Mutational analysis of a nanobody against a Pseudomonas DUF3077 domain-containing protein

Target sequence: MPPLSLPDRLPEPHSREDALVTLYSILQSATATAYENADNLTGLNRKVAMGVVHLIEMAQMWIDSVLEKQAIDLTD

Starting nanobody (VHH) sequence: QVQLQESGGGLVQAGGSLRLSCAASGSTDSIDNWGWYRQAPGKQREFVAISVKKRPLYAGSVKGRFTISRDNAKNTVYLQMNSLEPEDTAVYYCNVFQGRREYWGQGTQVTVSA

Here is the predicted structure of the unmutated complex.
């Protein structure tokens, strides 16, 4: 269920980790939404739409890696 | 092809506890990344707790008070909510991912009175 609309401003995050987890949640839904769009397309239009899916997935992989390092640092 | 049903909401006094459940049915192979979200009237939906690669992550506002857990045998995830505050009043939704597909429940109302 994607966000309904952009807010006027974002709430203050409690911590850097809170901001990263929030971002991860947004990207996860964005991937699913973008894939749903691509899955409804064929041919060149589908290939273009899948390009967006892959870009979001790459961003999600980077966030995932940061969250794993953050968890290690916190338990150190 | 995945259906989610939340339960366990209700009215509770401030300081009280509730345990929410979210049961998955249908084609439940490879379900991962369970999450709980909430939306109060007139506010943006916000994440509450998510399980990413079986690691629980919490919103700062609920950390230490809420606990996400799962029972794989029942395809069910739980949210134990302790030390509830009026600000926790919202409709609570669970979601899951199956590959690139996202599924949502219909929500359960939690109301915390002063």
């Amino acid at each position: 269920m994607p966000p309904l609309s952009l807010p006027d401003r974002l709430p203050e995050p409690h911590s850097r980790e809170d901001a990263l987890v929030t971002l991860y949640s947004i990207l996860q839904s964005a991937t699913a939404t973008a894939y749903e769009n691509a899955d409804n397309l064929t041919g060149l239009n589908r290939k273009v739409a899948m390009g967006v899916v892959h870009l979001i997935e790459m961003a999600q992989m980077w966030i995932d890696s940061v969250l794993e390092k953050q968890a290690i640092d916190l338990t150190d | 092809q995945v259906q989610l049903q939340e339960s366990g909401g209700g009215l509770v006094q401030a300081g009280g506890s509730l345990r929410l459940s979210c049961a998955a049915s249908g084609s439940t192979d490879s379900i991962d990344n369970w999450g709980w979200y909430r939306q109060a009237p007139g506010k943006q939906r916000e994440f509450v707790a998510i399980s990413v690669k079986k690691r629980p992550l919490y919103a700062g506002s609920v950390k230490g008070r809420f606990t996400i857990s799962r029972d794989n045998a029942k395809n069910t995830v739980y949210l134990q909510m302790n030390s509830l505050e009026p600000e926790d009043t919202a409709v609570y939704y669970c979601n899951v991912f199956q590959g690139r597909r996202e599924y949502w429940g219909q929500g359960t109302q939690v109301t915390v009175s002063a």

The site is a largely helical surface of the target, together with its N-terminal loop. Nanobody CDR3 lies over target Q28, S29, A32 and Y35 and reaches the acidic E36, D39 and E57. CDR2 meets target V21, Y24 and L67, while the framework covers target E17 to S25 and the N-terminus. All structures and outcomes are computed, so each statement about binding is a prediction from a modelled interface, not a measurement. Residues are numbered sequentially along each chain, not by an antibody scheme. Every mutation is in the nanobody and is made on the incumbent, the best design so far.

The first mutant is K53Y+F97T+R100Y. In CDR2, K53 grazes target D64. In CDR3, F97 rests against target Q28, S29 and A32, and R100 lies on target Y35 while forming a salt bridge with E57. The mutant ranks worse and is dropped. It has no reliable pose from which to read contacts. Replacing the F97 ring with a small polar side chain plausibly costs packing, but the three effects cannot be separated.

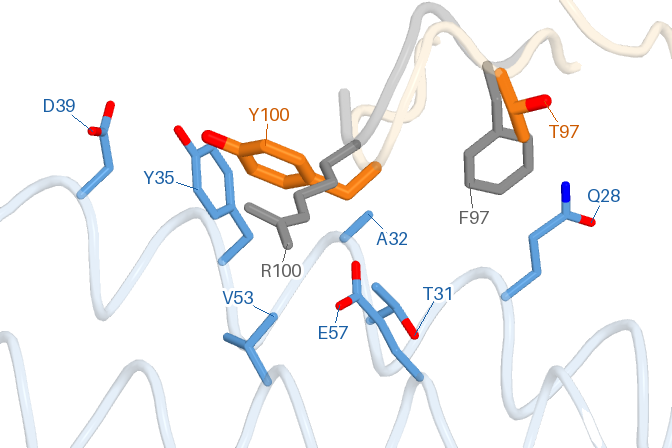
R100Y and F97T, overlaid on the earlier design's pose near target Q28, A32, Y35 and E57, with old side chains gray, new ones orange and target residues blue. Dashes in these pictures mark polar contacts in a single prediction; the text goes by what most predictions agree on, which may be fewer bonds.

R101K changes a CDR3 arginine that forms salt bridges with target E36 and D39. Computed binding is about the same, and the incumbent stays. The lysine pairs only with D39, which suggests that the E36 bridge adds little.

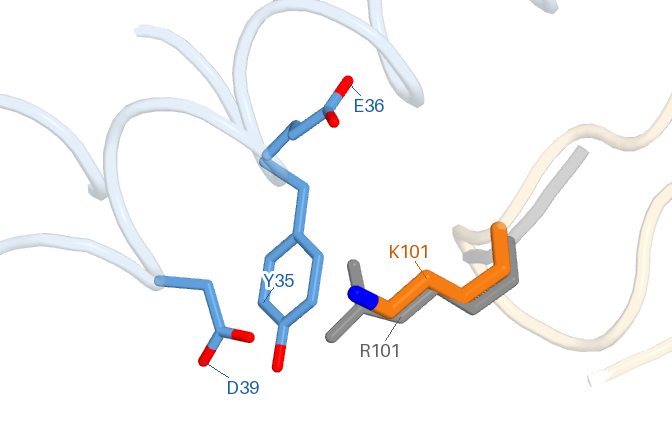
R101K with target Y35, E36 and D39.

In I50V+L57M+R100Y, the original CDR2 residues I50 and L57 contact target Y24 and V21, respectively, and R100 contacts target Y35 and E57. The ranking hardly moves, so none is kept. V50 only brushes target Q28, while M57 retains V21. Y100 lies against target T31, Y35, V53 and E57 and hydrogen bonds to E57, and nanobody R55 gains a salt bridge with target D64. Tyrosine's packing and hydroxyl may substitute for the arginine's charge, although gains and losses could be cancelling.

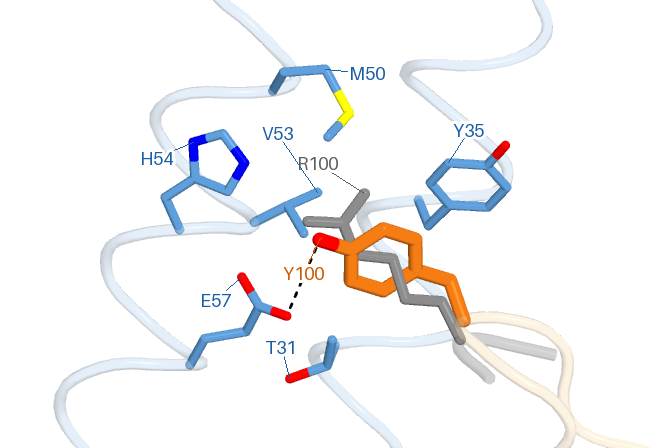
R100Y with target T31, Y35, V53 and E57.

F97W alters only the ring that sits on target Q28, S29 and A32. The modelled interface deteriorates, and F97 is retained. No dependable pose emerges. The larger indole may not fit against this stretch of helix, where short side chains bring the backbone close.

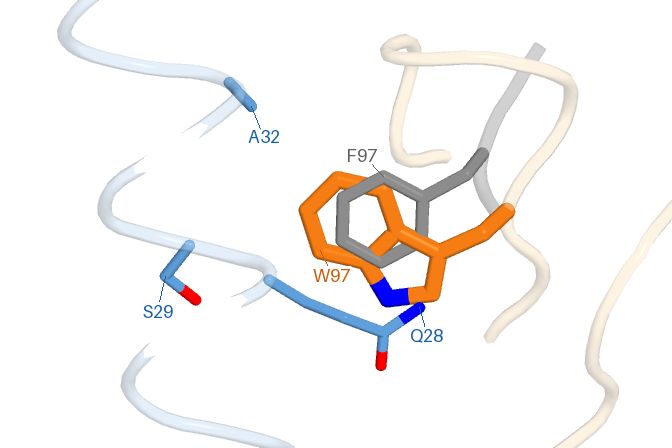
F97W with target Q28, S29 and A32.

Y58G removes a CDR2 side chain that makes marginal contact with target D18. The mutant ranks level with the incumbent and is not adopted. G58 has no persistent target contact, so the tyrosine appears to contribute little.

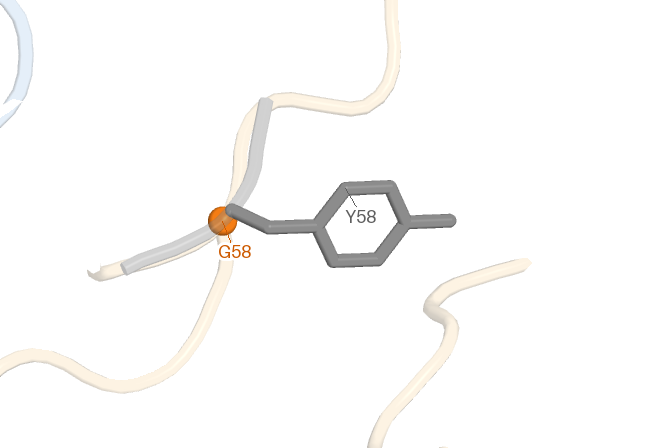
Y58G, with no target residue near enough to be drawn.

V52M+R100M+E102H spans two loops. V52 in CDR2 leans on target Y24, and R100 holds target Y35 and E57. E102 in CDR3 hydrogen bonds to target S29 and fits against S29 and A32. Computed binding goes down, and the incumbent stands. The model cannot place this mutant with confidence. Methionine can supply neither a salt bridge nor tyrosine's hydrogen bond to E57, a possible cost, but no single mutation can be blamed.

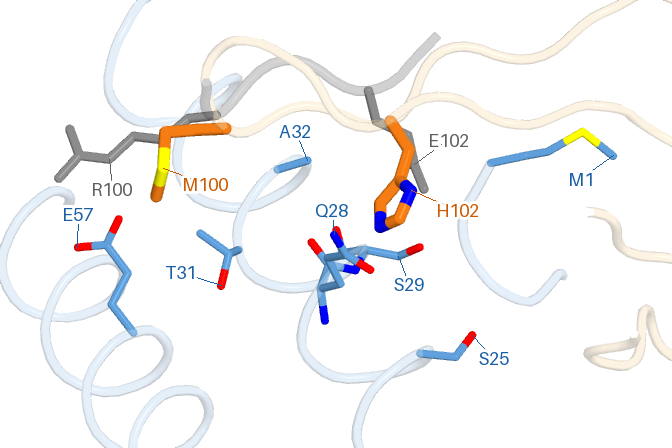
R100M and E102H, overlaid on the earlier design's pose near target S29, T31, A32 and E57.

K53G removes the CDR2 lysine that grazes target D64. The modelled interface improves, and this mutant becomes the incumbent. G53 makes no lasting target contact, and the nanobody loses both the Y37 hydrogen bond to target S25 and the R101 salt bridge to target E36. The contacts therefore do not explain the gain. Glycine permits backbone angles that other residues disfavor, which may let CDR2 settle more comfortably.

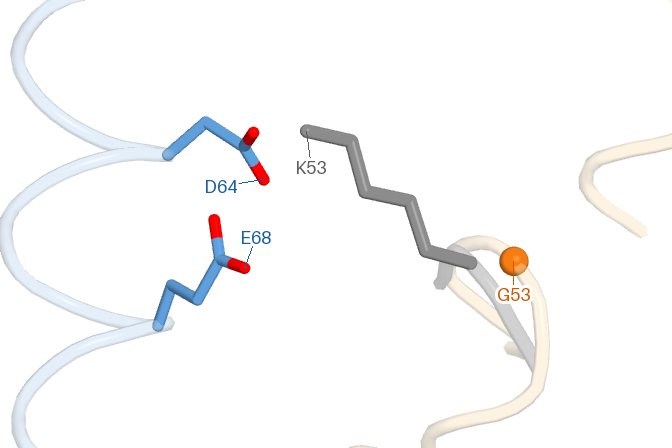
K53G with target D64 and E68.

F97Y adds a hydroxyl to the ring lying over target Q28, S29 and A32. This mutant ranks far worse and is discarded. It yields no trustworthy pose. The hydroxyl may crowd the helix or be buried without a partner. Together with F97W, the result suggests that this spot tolerates little extra bulk or polarity on the ring.

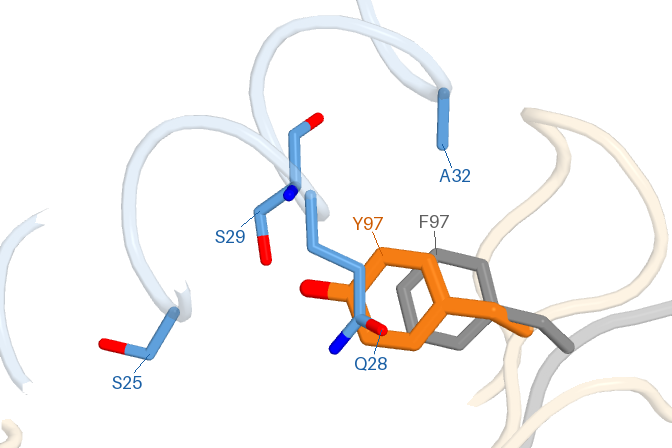
F97Y, overlaid on the earlier design's pose near target S25, Q28, S29 and A32.

V52R replaces the short hydrophobic CDR2 side chain that touches target Y24. Computed binding goes up, and R52 joins G53 in the incumbent. The arginine keeps the Y24 contact and forms salt bridges with target D64 and E68. Nearby, nanobody K54 gains a salt bridge with target D64 and contact with E68, and nanobody R55 pairs with target E17. Arginine probably suits this position because it can lie along the aromatic ring while carrying a positive charge to acids beyond valine's reach.

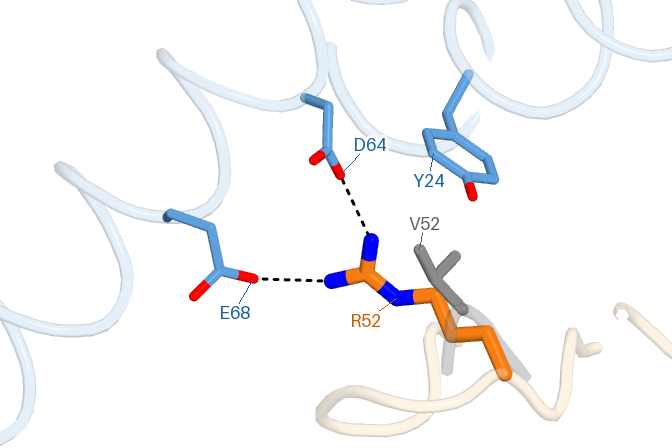
V52R with target Y24, D64 and E68.

The next mutant is Y58W+R100P+R101Q. In the incumbent, Y58 skims target V21, while R100 and R101 both contact target Y35 and pair with E57 and D39, respectively. The modelled interface deteriorates, and the mutations are rejected. W58 remains peripheral. P100 and Q101 still touch Y35, but neither forms a salt bridge. Nanobody F97 shifts from target S29 and A32 to T31, and E102 loses its hydrogen bond to target S29, although N95 gains one to target Q28 and E102 gains contact with A32. Lost charge pairing and a proline constraint on CDR3 are both plausible causes.

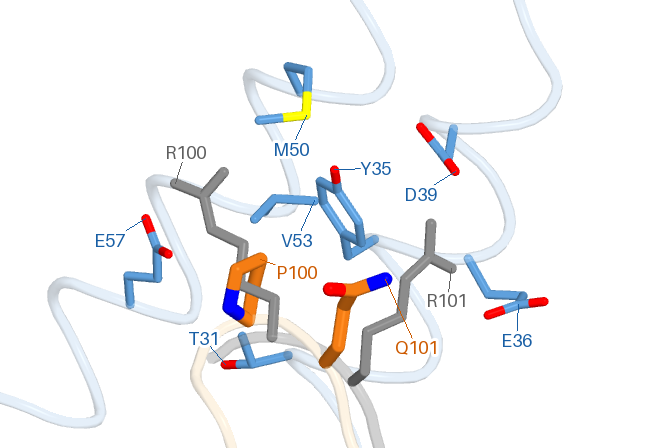
R100P and R101Q with target Y35, E36, D39 and E57.

W34M changes a CDR1 residue with no stable target contact. The ranking is essentially unchanged, and W34 stays. Methionine makes no stable contact either, and the loss of packing between nanobody I50 and target S25 has no evident cost.

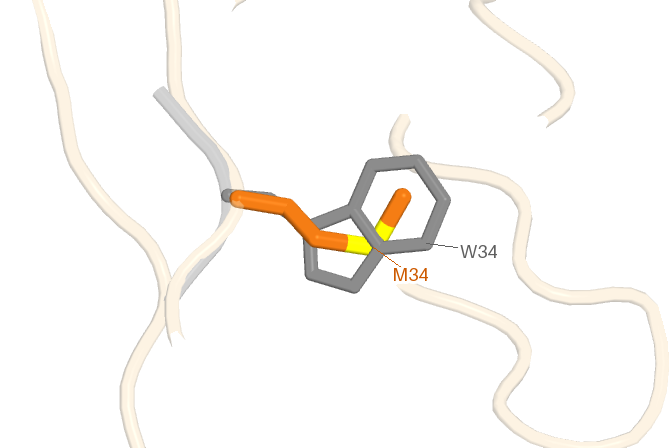
W34M, with no target residue close enough to show.

S30N alters another CDR1 residue that does not engage the target. Computed binding holds steady, leaving the incumbent in place. N30 also stays off the target, which probably explains the neutral result. Nanobody R101 loses its contact with target Y35 without apparent penalty.

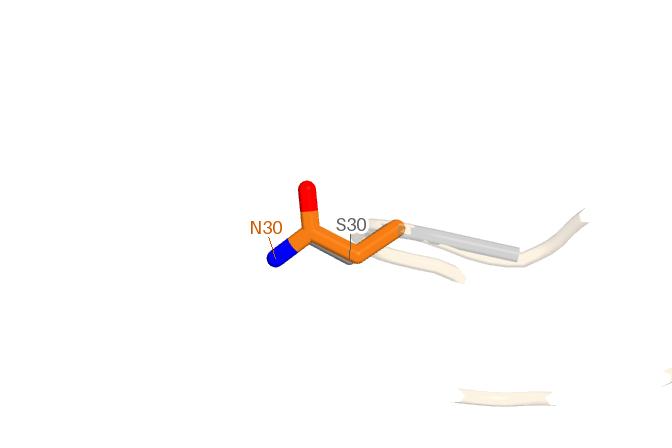
S30N, with no target residue within drawing range.

I50F+R52W+R55I falls entirely within CDR2. I50 contacts target Y24 and S25, and R52 contacts target Y24 and pairs with D64 and E68. R55 pairs with target E17, hydrogen bonds to the L67 backbone and touches A71. Computed binding goes down sharply, and the incumbent is kept. No credible pose is found. The mutant removes positive charge facing acidic residues and adds bulky rings near Y24, either of which could be responsible.

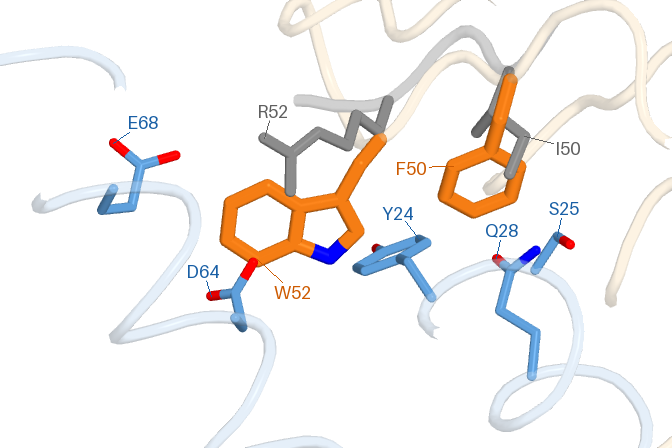
R52W and I50F, overlaid on the earlier design's pose near target Y24, S25, D64 and E68.

S30N+Q98K+G99E combines the CDR1 mutation with two in CDR3, all at residues without sustained target contact. It ranks better, and all three are carried forward. N30 and K98 remain off the target, and E99 just reaches target Y35. Nanobody N95 gains a hydrogen bond to target Q28, while F97 loses contact with target S29 and A32. Framework Q44 trades a hydrogen bond with target S5 for packing against L4 and S5. These shifts offer no clear explanation. Since S30N alone is neutral, an effect of the CDR3 pair on loop shape is plausible, but neither mutation is tested separately.

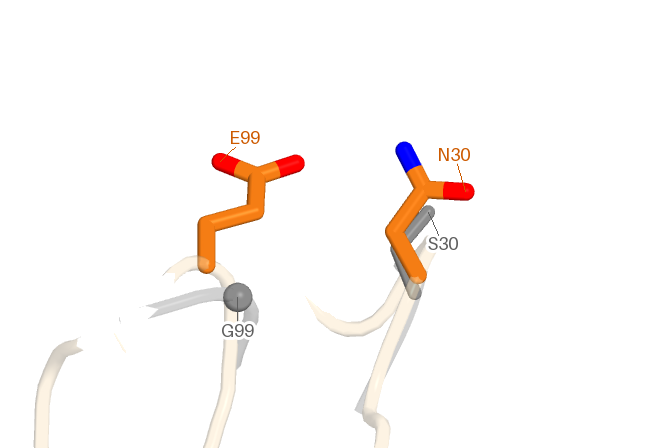
G99E and S30N, with no target residue near enough to be drawn.

E102G removes a CDR3 side chain that now hydrogen bonds to target Q28 and S29 and sits against S29 and A32. The mutant ranks worse, so E102 remains. Glycine keeps only faint contact with A32. Nanobody F97 regains target A32, but framework R45 loses its hydrogen bond to the target P2 backbone and its contact with L4. The glutamate probably helps fix CDR3 to the polar face of the helix.

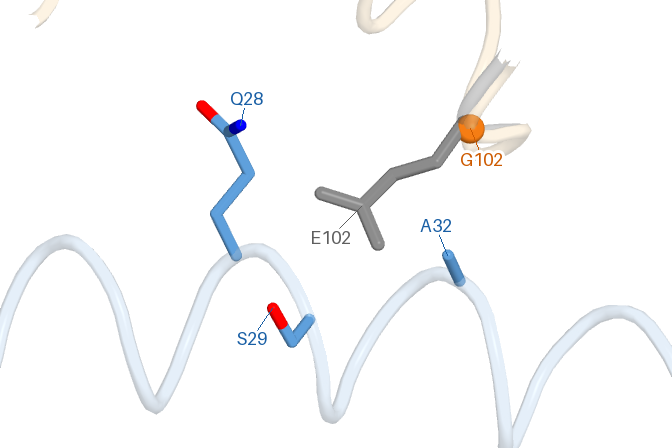
E102G with target Q28, S29 and A32.

R52Q puts a neutral amide in place of the arginine that lies on target Y24 and pairs with D64 and E68. The modelled interface deteriorates, and the arginine is retained. Q52 hydrogen bonds to Y24 and D64 but forms no salt bridge. Nanobody N33 and N95 lose hydrogen bonds to target Y24 and Q28, respectively, and K54 loses packing against target D64. A long polar side chain thus appears insufficient, pointing to arginine's charge and reach as the useful features.

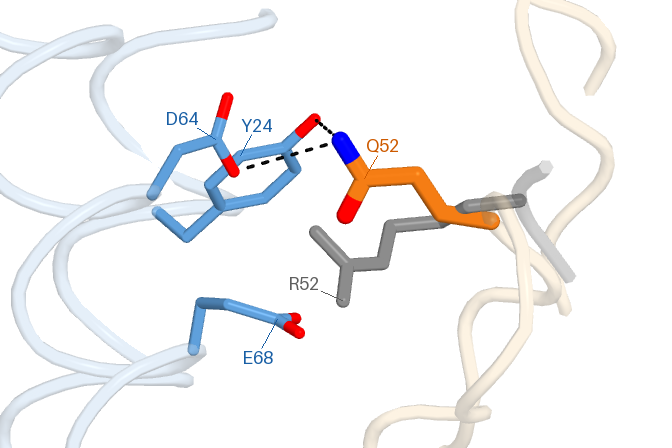
R52Q with target Y24, D64 and E68.

The best design overall carries S30N+V52R+K53G+Q98K+G99E. It ranks far better than the starting nanobody, and its interface is predicted with confidence.

Final sequence: QVQLQESGGGLVQAGGSLRLSCAASGSTDNIDNWGWYRQAPGKQREFVAISRGKRPLYAGSVKGRFTISRDNAKNTVYLQMNSLEPEDTAVYYCNVFKERREYWGQGTQVTVSA

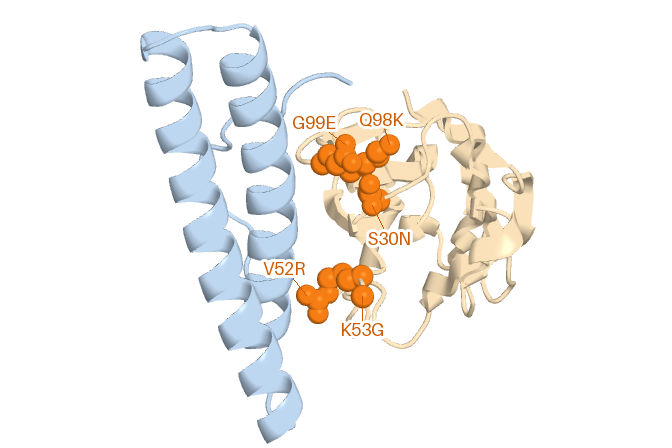
The final complex, with the target pale blue, the nanobody pale orange and side chains that differ from the start shown as orange spheres.

Against this target, the predictions favor a basic CDR2 facing the acidic residues and a close CDR3 fit around target Q28 to A32. The clearest preferences are for arginine at nanobody position 52, spanning target Y24, D64 and E68, phenylalanine at 97 against target Q28 and T31, and glutamate at 102, hydrogen bonding to target Q28 and S29. Glycine is preferred over lysine at 53, and K98 and E99 are favored only as tested, together with N30.

Nanobody K54 and R55 add charge pairs with target D64 and E17, and R100 and R101 with target E57 and D39. Lysine serves at 101, and tyrosine at 100 is tolerated in one combination. Nanobody F47, I50 and L57 provide hydrophobic cover for target V21 and Y24, and framework Q44, R45, Y93 and W104 hold the target's N-terminus, although these roles rest mainly on modelled contacts. Positions 30, 34 and 58 accept the single mutations tried. The predictions disfavor tryptophan or tyrosine at 97, glutamine in place of R52, glycine at 102, and combinations that strip positive charge from both 52 and 55 or from both 100 and 101.